# Side-chain changes in a minibinder against a DUF3347 protein

The starting design is a 63-residue minibinder that lays two helices against a mostly helical site on a DUF3347 domain-containing protein from Mucilaginibacter.

Target sequence: MKLVKIILFLTIISAGTGMAKAQQRGLDYAITTVIRDYFEVKNALTAGNANLVKNKAGKMIWDLNNVPTKDMNSLQHTAWFSYLSRLQLPARSISEQSAIANQRKQFSALSNTLYNTLKDMKANSMVIYRQYSAASDSYWLNDGPAVRNPYYGIADKKMGREGVTKDILPAISVKK

Starting design: MSDAEFLARMARNMLRKYREYIREAKSPEERKFFKKRAKRYRKHMKKVIREQEREDERERERQ

Backbone model:
């Protein structure tokens, strides 16, 4: 009886572990998609392309709403829902603005909230650089050390590269 | 639509997903797990939406 319960228990754990790993890959993919959507918004701001900013912010909202919350562990679930509205609202605001200056007003809040979300969920599949511009008193994220300021844009020869790296978030637990 | 109405729509969509998870749960333990998450989420979003409704009203009065 005890041996049969141990075998049944180990069998259940093994099946649950395989399912848990597949669920984490699905969650990791969905979070990575959101991060890539964020980078597309950032890059569109850097290029000064307001129409592309709107489009990419809309895609980010869609992908935020489709992150599979059923696959989150308790820490991840708590973190996700503590931040989700503060991701959704600035992304919506950006997607509704036609002028680049108005889009930029919401971007630092989006950037900082996403950084904290990824840090608390331990969910970023790539290295995240949090960068800061003293001139605009504003933050953004990048996947590398290069500094391209999204608040001034690359066309601004003086300010387009103004900024420093403040924080680095190492890549977390990506299954091969 | 207002920011509060937007958040309410997002919350309704999420609660619909939790109802599906509860319906499709494979064990009593899994069903209880999703019910608890849905209850926590509903409580949290009621607070967030109420706060946003107050902010939307203040913003409209400033405009």
């Amino acid at each position: 009886m005890k041996l049969v319960k141990i075998i049944l228990f180990l069998t259940i754990i093994s099946a649950g572990t395989g399912m848990a790993k597949a669920q984490q890959r699905g969650l990791d993919y969905a979070i990575t998609t959101v991060i890539r959507d964020y980078f597309e918004v950032k890059n569109a701001l850097t290029a000064g392309n307001a129409n592309l900013v709107k489009n990419k912010a809309g895609k980010m909202i869609w992908d935020l709403n489709n992150v599979p919350t059923k696959d989150m562990n308790s820490l991840q679930h708590t973190a996700w829902f503590s931040y989700l509205s503060r991701l959704q609202l600035p992304a919506r605001s950006i997607s509704e603005q036609s002028a680049i200056a108005n889009q930029r007003k919401q971007f630092s809040a989006l950037s900082n909230t996403l950084y904290n979300t990824l840090k608390d969920m331990k969910a970023n599949s790539m290295v995240i650089y949090r960068q800061y511009s003293a001139a605009s008193d504003s933050y953004w994220l990048n996947d590398g050390p290069a500094v391209r300021n999204p608040y001034y844009g690359i066309a601004d020869k003086k300010m387009g590269r103004e900024g420093v790296t403040k924080d680095i978030l190492p890549a977390i637990s990506v299954k091969k | 639509m207002s920011d509060a109405e937007f958040l309410a729509r997002m919350a309704r969509n999420m609660l619909r997903k939790y109802r599906e998870y509860i319906r499709e749960a494979k064990s009593p333990e899994e069903r209880k797990f999703f019910k608890k998450r849905a209850k926590r989420y509903r409580k949290h979003m009621k607070k967030v939406i109420r706060e946003q409704e107050r902010e939307d009203e203040r913003e409209r009065e400033r405009q």

All structures and binding outcomes here come from computational modelling, not from measurement.

On binder helix 1, Asp3, Phe6, Leu7 and Met10 cover a target patch formed by Ser85, Gln88, Leu89 and Arg92. Binder Met14 and Tyr18, together with Tyr41 from helix 2, gather around target Phe81, while binder Arg37 reaches the target backbone between Thr69 and Asn73. Each variant carries a change in the binder and is compared with the template, meaning the best design up to that point.

## 1. Asp3→Asn

Given Asp3→Asn, the variant is expected to surpass the starting design in binding the target. Asp3, at the beginning of helix 1, rests on target Leu89 and forms a salt bridge with target Arg92. Asn keeps the Leu89 contact and hydrogen-bonds to Arg92 instead. A neutral amide may provide a polar partner at a lower cost of shedding water than a carboxylate. This variant becomes the template.

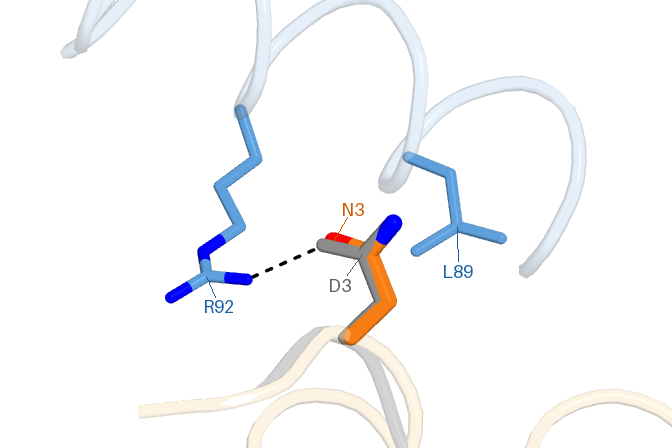
Asp3→Asn beside target Leu89 and Arg92, with the old side chain in gray, the new one in orange and target residues in blue. Throughout, dashed lines are the polar contacts of just the one model drawn; a bond that most other predictions lack is treated as absent in the text.

## 2. Val48→Gln

Between Val48→Gln and the template, the predicted binding advantage goes to the template. Val48 on helix 2 only grazes target Ser85, and Gln finds no lasting partner. Elsewhere, binder Tyr18 gains packing against target Thr69, but binder His44 loses its hydrogen bond to the backbone of target Phe81. The cost may therefore be indirect, through a shift in how helix 2 sits.

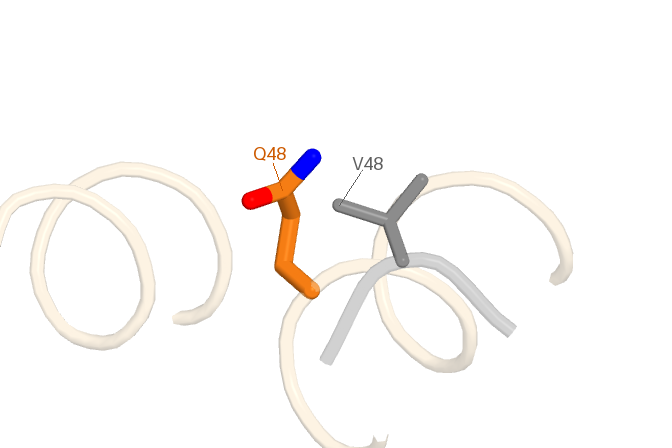
Val48→Gln, with the old binder laid onto the new pose and no target residue near enough to draw.

## 3. Phe6→Glu

According to the model, Phe6→Glu likely diminishes binding greatly. In the template, Phe6 on helix 1 lies against target Ile61, Gln88, Leu89 and Arg92. With Glu, the binder cannot be placed reliably. Although Arg92 offers an opposite charge nearby, a carboxylate is probably a poor substitute for a ring that covers nonpolar surface.

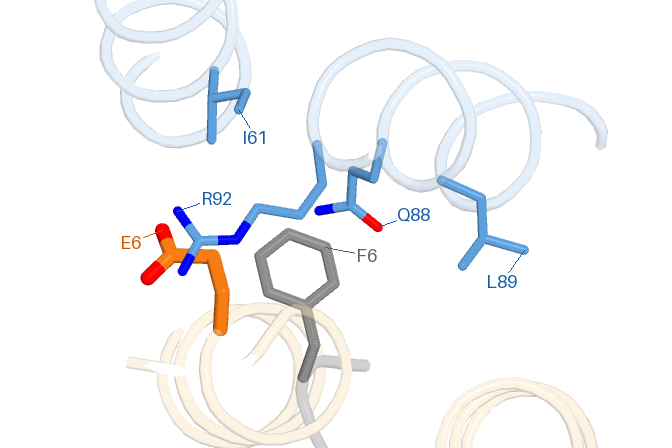
Phe6→Glu with target Ile61, Gln88, Leu89 and Arg92.

## 4. Asn3→Trp

Predicted affinity with Asn3→Trp is severely compromised. Trp touches target Leu89, Arg92 and Ser93, but gives up the hydrogen bond that Asn makes to Arg92. Wider contact apparently does not compensate for replacing a small polar group with a bulky ring.

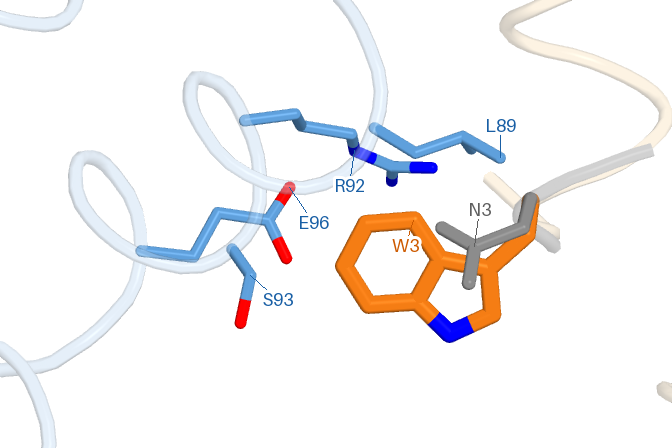
Asn3→Trp with target Leu89, Arg92, Ser93 and Glu96.

## 5. Leu7→Val

If the binder acquires Leu7→Val, the complex is predicted to be less stable. Both side chains meet target Ser85 and Leu89 from helix 1, so the contact partners alone do not explain the loss. Val is shorter and branches close to the backbone, so it may fill the space less well and favor the helix less.

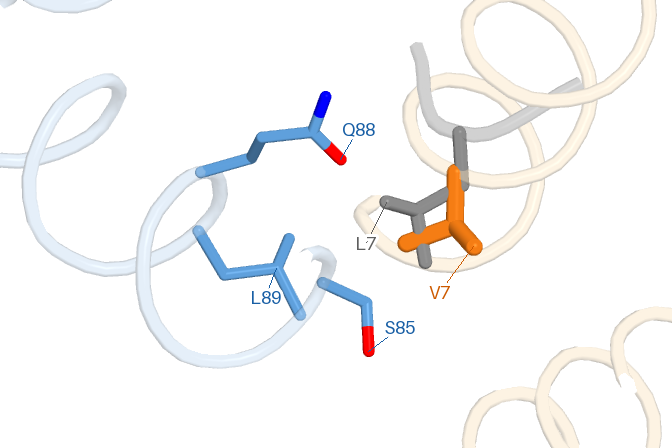
Leu7→Val with target Ser85, Gln88 and Leu89.

## 6. Met10→Leu

With Met10→Leu, the binder is expected to bind the target worse. Met10 on helix 1 leans on target Gln88. Leu keeps that contact and adds target Asn65, while binder His44 gains packing against target Phe81. These additions do not account for the decline, though flexible, unbranched Met may simply fit better.

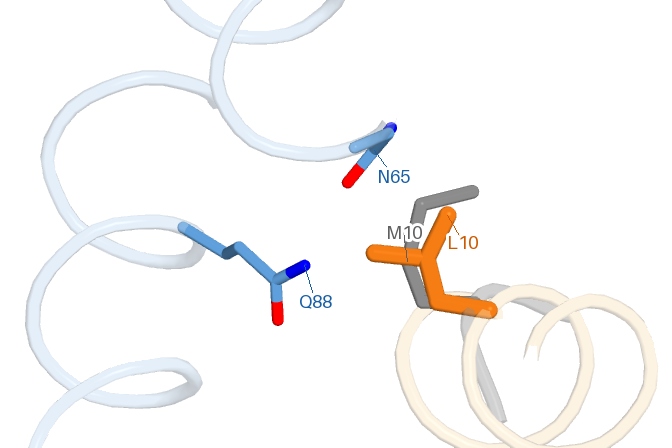
Met10→Leu with target Asn65 and Gln88.

## 7. Phe6→Ser

Given Phe6→Ser, the variant is expected to fall far short of the template in binding. The model settles on no dependable arrangement of the complex. Small, polar Ser presumably leaves bare the surface that Phe covers across target Ile61, Gln88, Leu89 and Arg92.

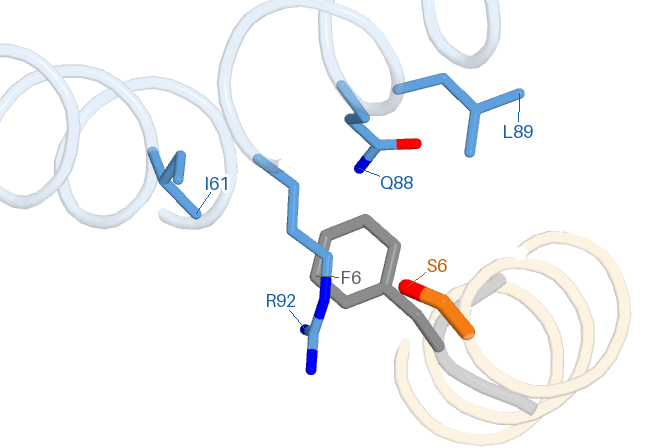
Phe6→Ser with target Ile61, Gln88, Leu89 and Arg92.

## 8. Asn3→Tyr

Between Asn3→Tyr and the template, computed binding favors the template by a wide margin. Asn packs against target Leu89 and hydrogen-bonds to target Arg92, whereas the Tyr variant is placed too uncertainly to assign contacts. Together with the Trp result, this suggests that large aromatic side chains suit this position poorly, even when they carry a polar group.

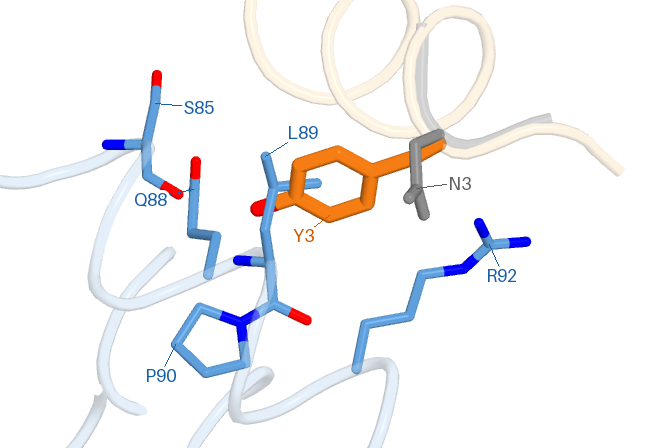
Asn3→Tyr laid onto the earlier design's pose, with target Ser85, Gln88, Leu89, Pro90 and Arg92.

## 9. Phe6→Gln

The model indicates that Phe6→Gln likely weakens binding sharply. No reliable binding mode emerges once the ring is taken from its place against target Ile61, Gln88, Leu89 and Arg92. Because Gln resembles Glu but is neutral, their shared problem is probably the missing ring more than any charge.

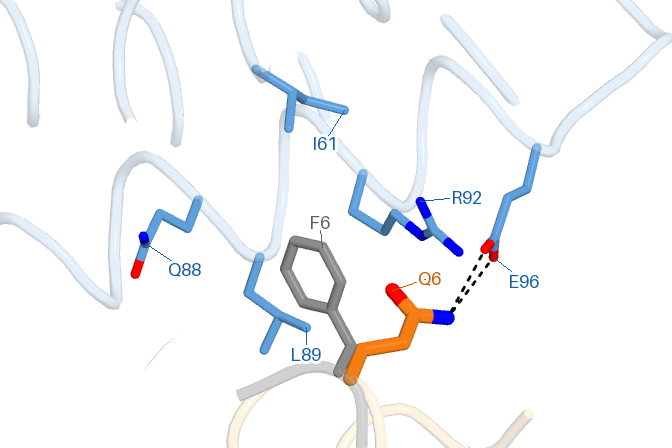
Phe6→Gln with target Ile61, Gln88, Leu89, Arg92 and Glu96.

## 10. Leu7→Met

Modelled affinity with Leu7→Met is heavily compromised. Met still reaches target Leu89 but loses target Ser85, and added packing of binder Tyr18 against target Phe81 does not rescue the variant. Since Val also falls short, the position appears to depend on the shape of Leu as well as its hydrophobicity.

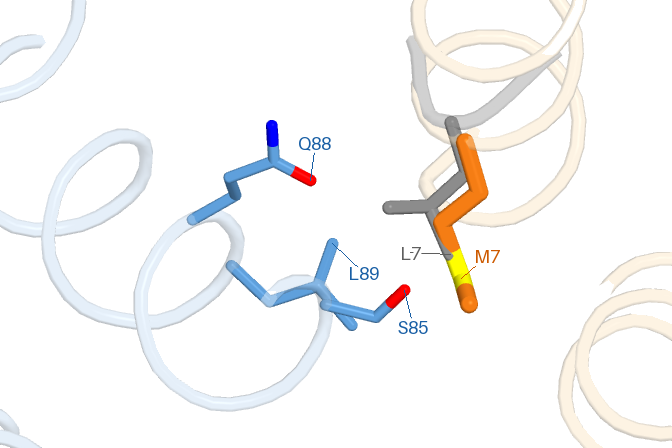
Leu7→Met with target Ser85, Gln88 and Leu89.

## 11. Phe6→Leu

If the binder acquires Phe6→Leu, the complex is predicted to be far less stable. Leu preserves nonpolar character where Phe meets target Ile61, Gln88, Leu89 and Arg92, yet the model again cannot dock the binder with confidence. The site seems to call for the reach and flat face of the ring.

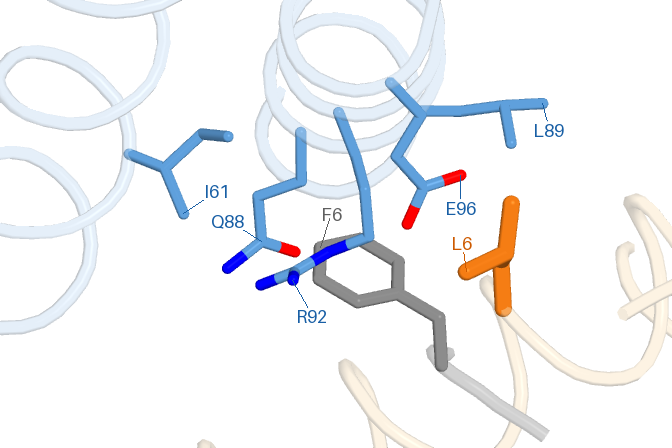
Phe6→Leu with target Ile61, Gln88, Leu89, Arg92 and Glu96.

## 12. Arg37→Trp

With Arg37→Trp, the binder is expected to bind the target better. Arg37 on helix 2 hydrogen-bonds to the backbone of target Thr69, Met72 and Asn73 and rests on target His77. Trp gives up those bonds and lies across target Ser74, His77, Thr78 and Phe81. Binder Tyr18 also gains packing against target Thr69 and Phe81, as does binder Phe33 against target Asn73.

A rigid ring on this partly aromatic surface may be worth more than hydrogen bonds from a flexible side chain that competes with water. The variant, carrying Asp3→Asn + Arg37→Trp, becomes the template.

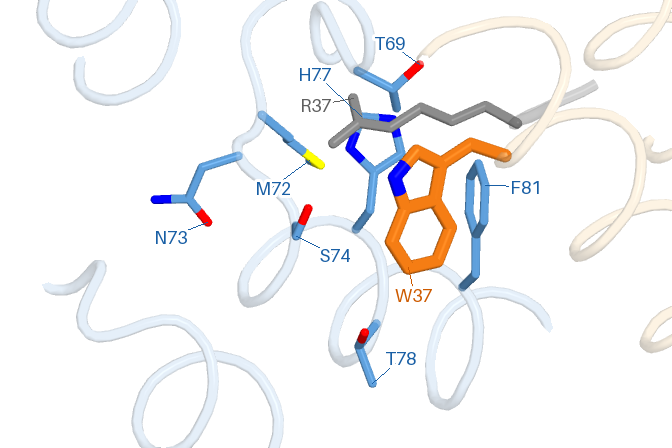
Arg37→Trp with target Thr69, Met72, Asn73, Ser74, His77, Thr78 and Phe81.

## 13. Lys26→Met

Given Lys26→Met, the variant is expected to roughly equal the template in binding. Lys26, in the loop between the binder's helices, just brushes target Met19, and its replacement makes no persistent contact. The position is probably too peripheral for its charge to matter, and the template keeps Lys.

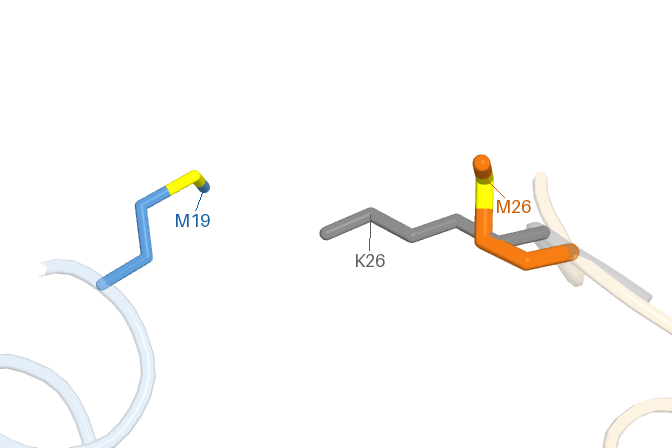
Lys26→Met with target Met19.

## 14. Gln52→Ala

Between Gln52→Ala and the template, predicted binding is essentially a tie. Gln52 on helix 2 has only marginal contact with target Leu89, and Ala has no regular partner. Trimming the side chain seems to remove little of use. The change is not carried forward.

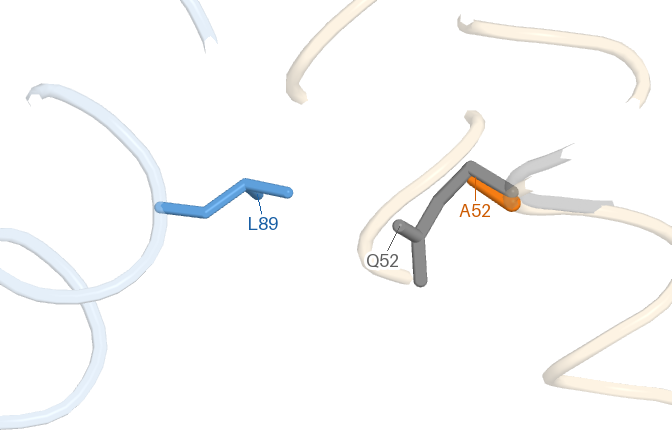
Gln52→Ala with target Leu89.

## 15. Lys36→Phe

According to the model, Lys36→Phe likely has little effect on binding. Lys36 on helix 2 scarcely reaches target Ser74, and Phe does not settle against the target. Neighbors in a helix point about 100 degrees apart, which may explain why a ring helps at binder position 37 but not here. Lys36 stays.

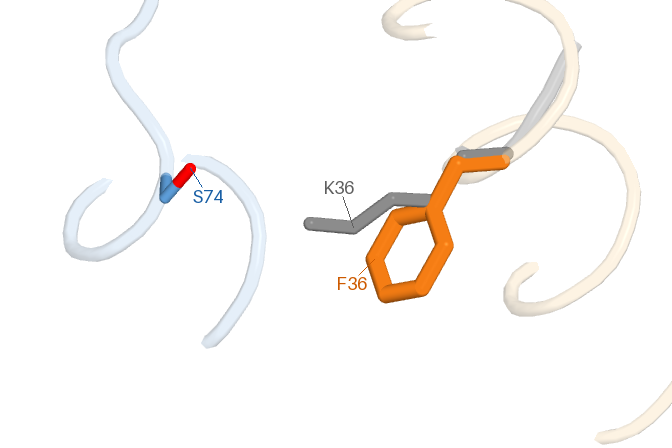
Lys36→Phe with target Ser74.

## 16. Trp37→Phe

Computed affinity with Trp37→Phe is essentially unaltered. The smaller ring keeps target Ser74 and His77 but loses Thr78 and Phe81. Meanwhile, binder Tyr18 gains packing against target His77, and binder Phe33 against target Ser74, which may offset the loss. Either ring appears to serve, and the template retains Trp.

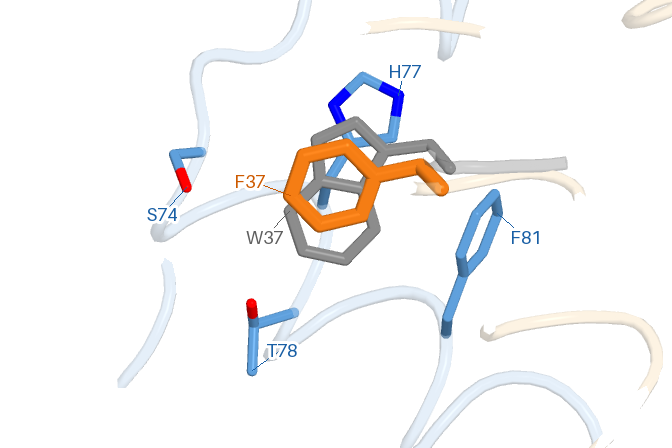
Trp37→Phe with target Ser74, His77, Thr78 and Phe81.

## 17. Phe6→Pro

If the binder acquires Phe6→Pro, the complex is predicted to be much less stable. Phe6 sits against target Gln88, Leu89 and Arg92 in the current template, while the Pro variant yields no trustworthy placement. Besides removing the ring, Pro lacks a backbone amide hydrogen and may distort helix 1.

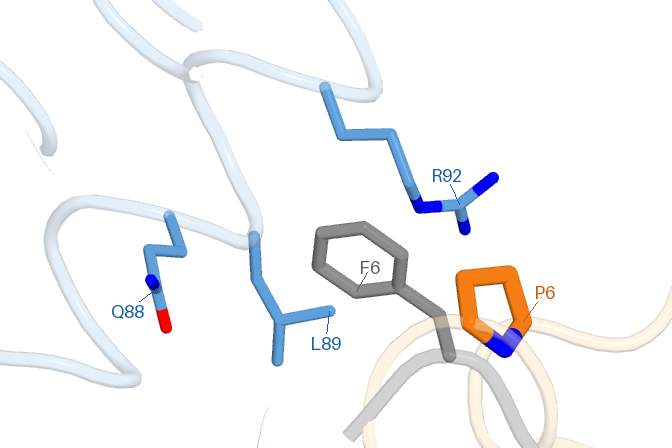
Phe6→Pro with target Gln88, Leu89 and Arg92.

## 18. His44→Ile

With His44→Ile, the binder is expected to bind the target about as well as before. His44 on helix 2 hydrogen-bonds to the backbone of target Phe81, whereas Ile packs against that residue. Binder Phe6 also loses contact with target Leu89. The gains and losses seem to balance, and His44 is kept.

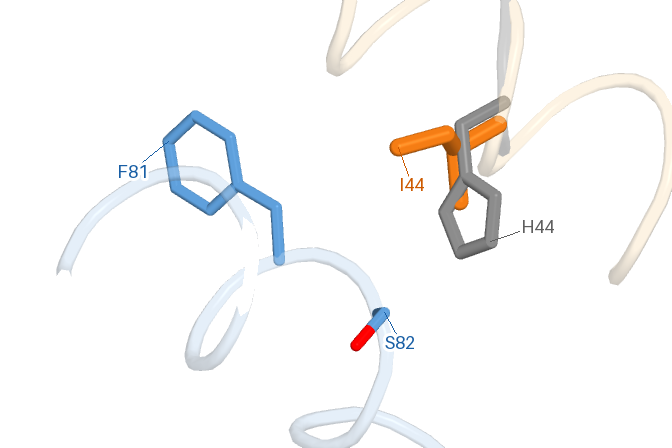
His44→Ile with target Phe81 and Ser82.

## The final design

The best design overall carries Asp3→Asn + Arg37→Trp. It is predicted to bind far better than the starting design, and its interface is modelled with confidence.

Final sequence: MSNAEFLARMARNMLRKYREYIREAKSPEERKFFKKWAKRYRKHMKKVIREQEREDERERERQ

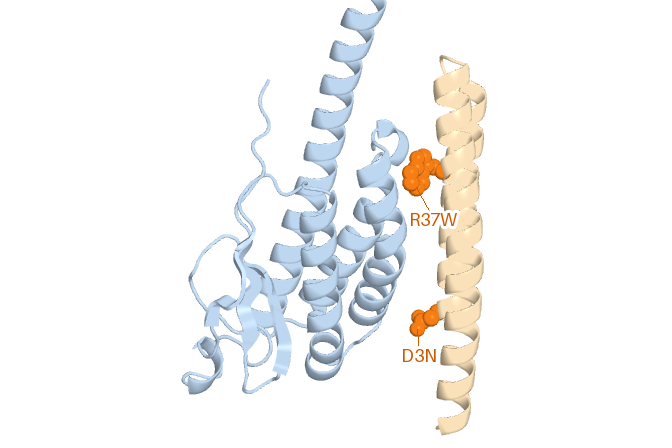
The whole final complex, with the target in pale blue, the binder in pale orange and the side chains from Asp3→Asn + Arg37→Trp as orange spheres.

## What this target wants from a binder

At the target patch around Leu89 and Arg92, the predictions favor a close match of shape from binder helix 1. They favor Phe at position 6, where Glu, Ser, Gln, Leu and Pro all bring large losses. Position 3 does best with a small polar partner for target Arg92, Asn ahead of Asp, and poorly with bulky rings. Binder Leu7 and Met10 are preferred over the similar hydrophobic residues tried.

Around target His77 and Phe81, the predictions favor an aromatic side chain at binder position 37, either Trp or Phe. Binder Met14, Tyr18 and Tyr41 also line target Phe81 in the model, although no variant tests them, and position 44 accepts either His or Ile.

At the margins, the changes tried at binder positions 26, 36 and 52 offer no predicted gain, and Gln at position 48 is best avoided even though Val there hardly meets the target. Overall, the predictions favor preserving the fit of helix 1 and placing a ring on helix 2 where it can lie against the target.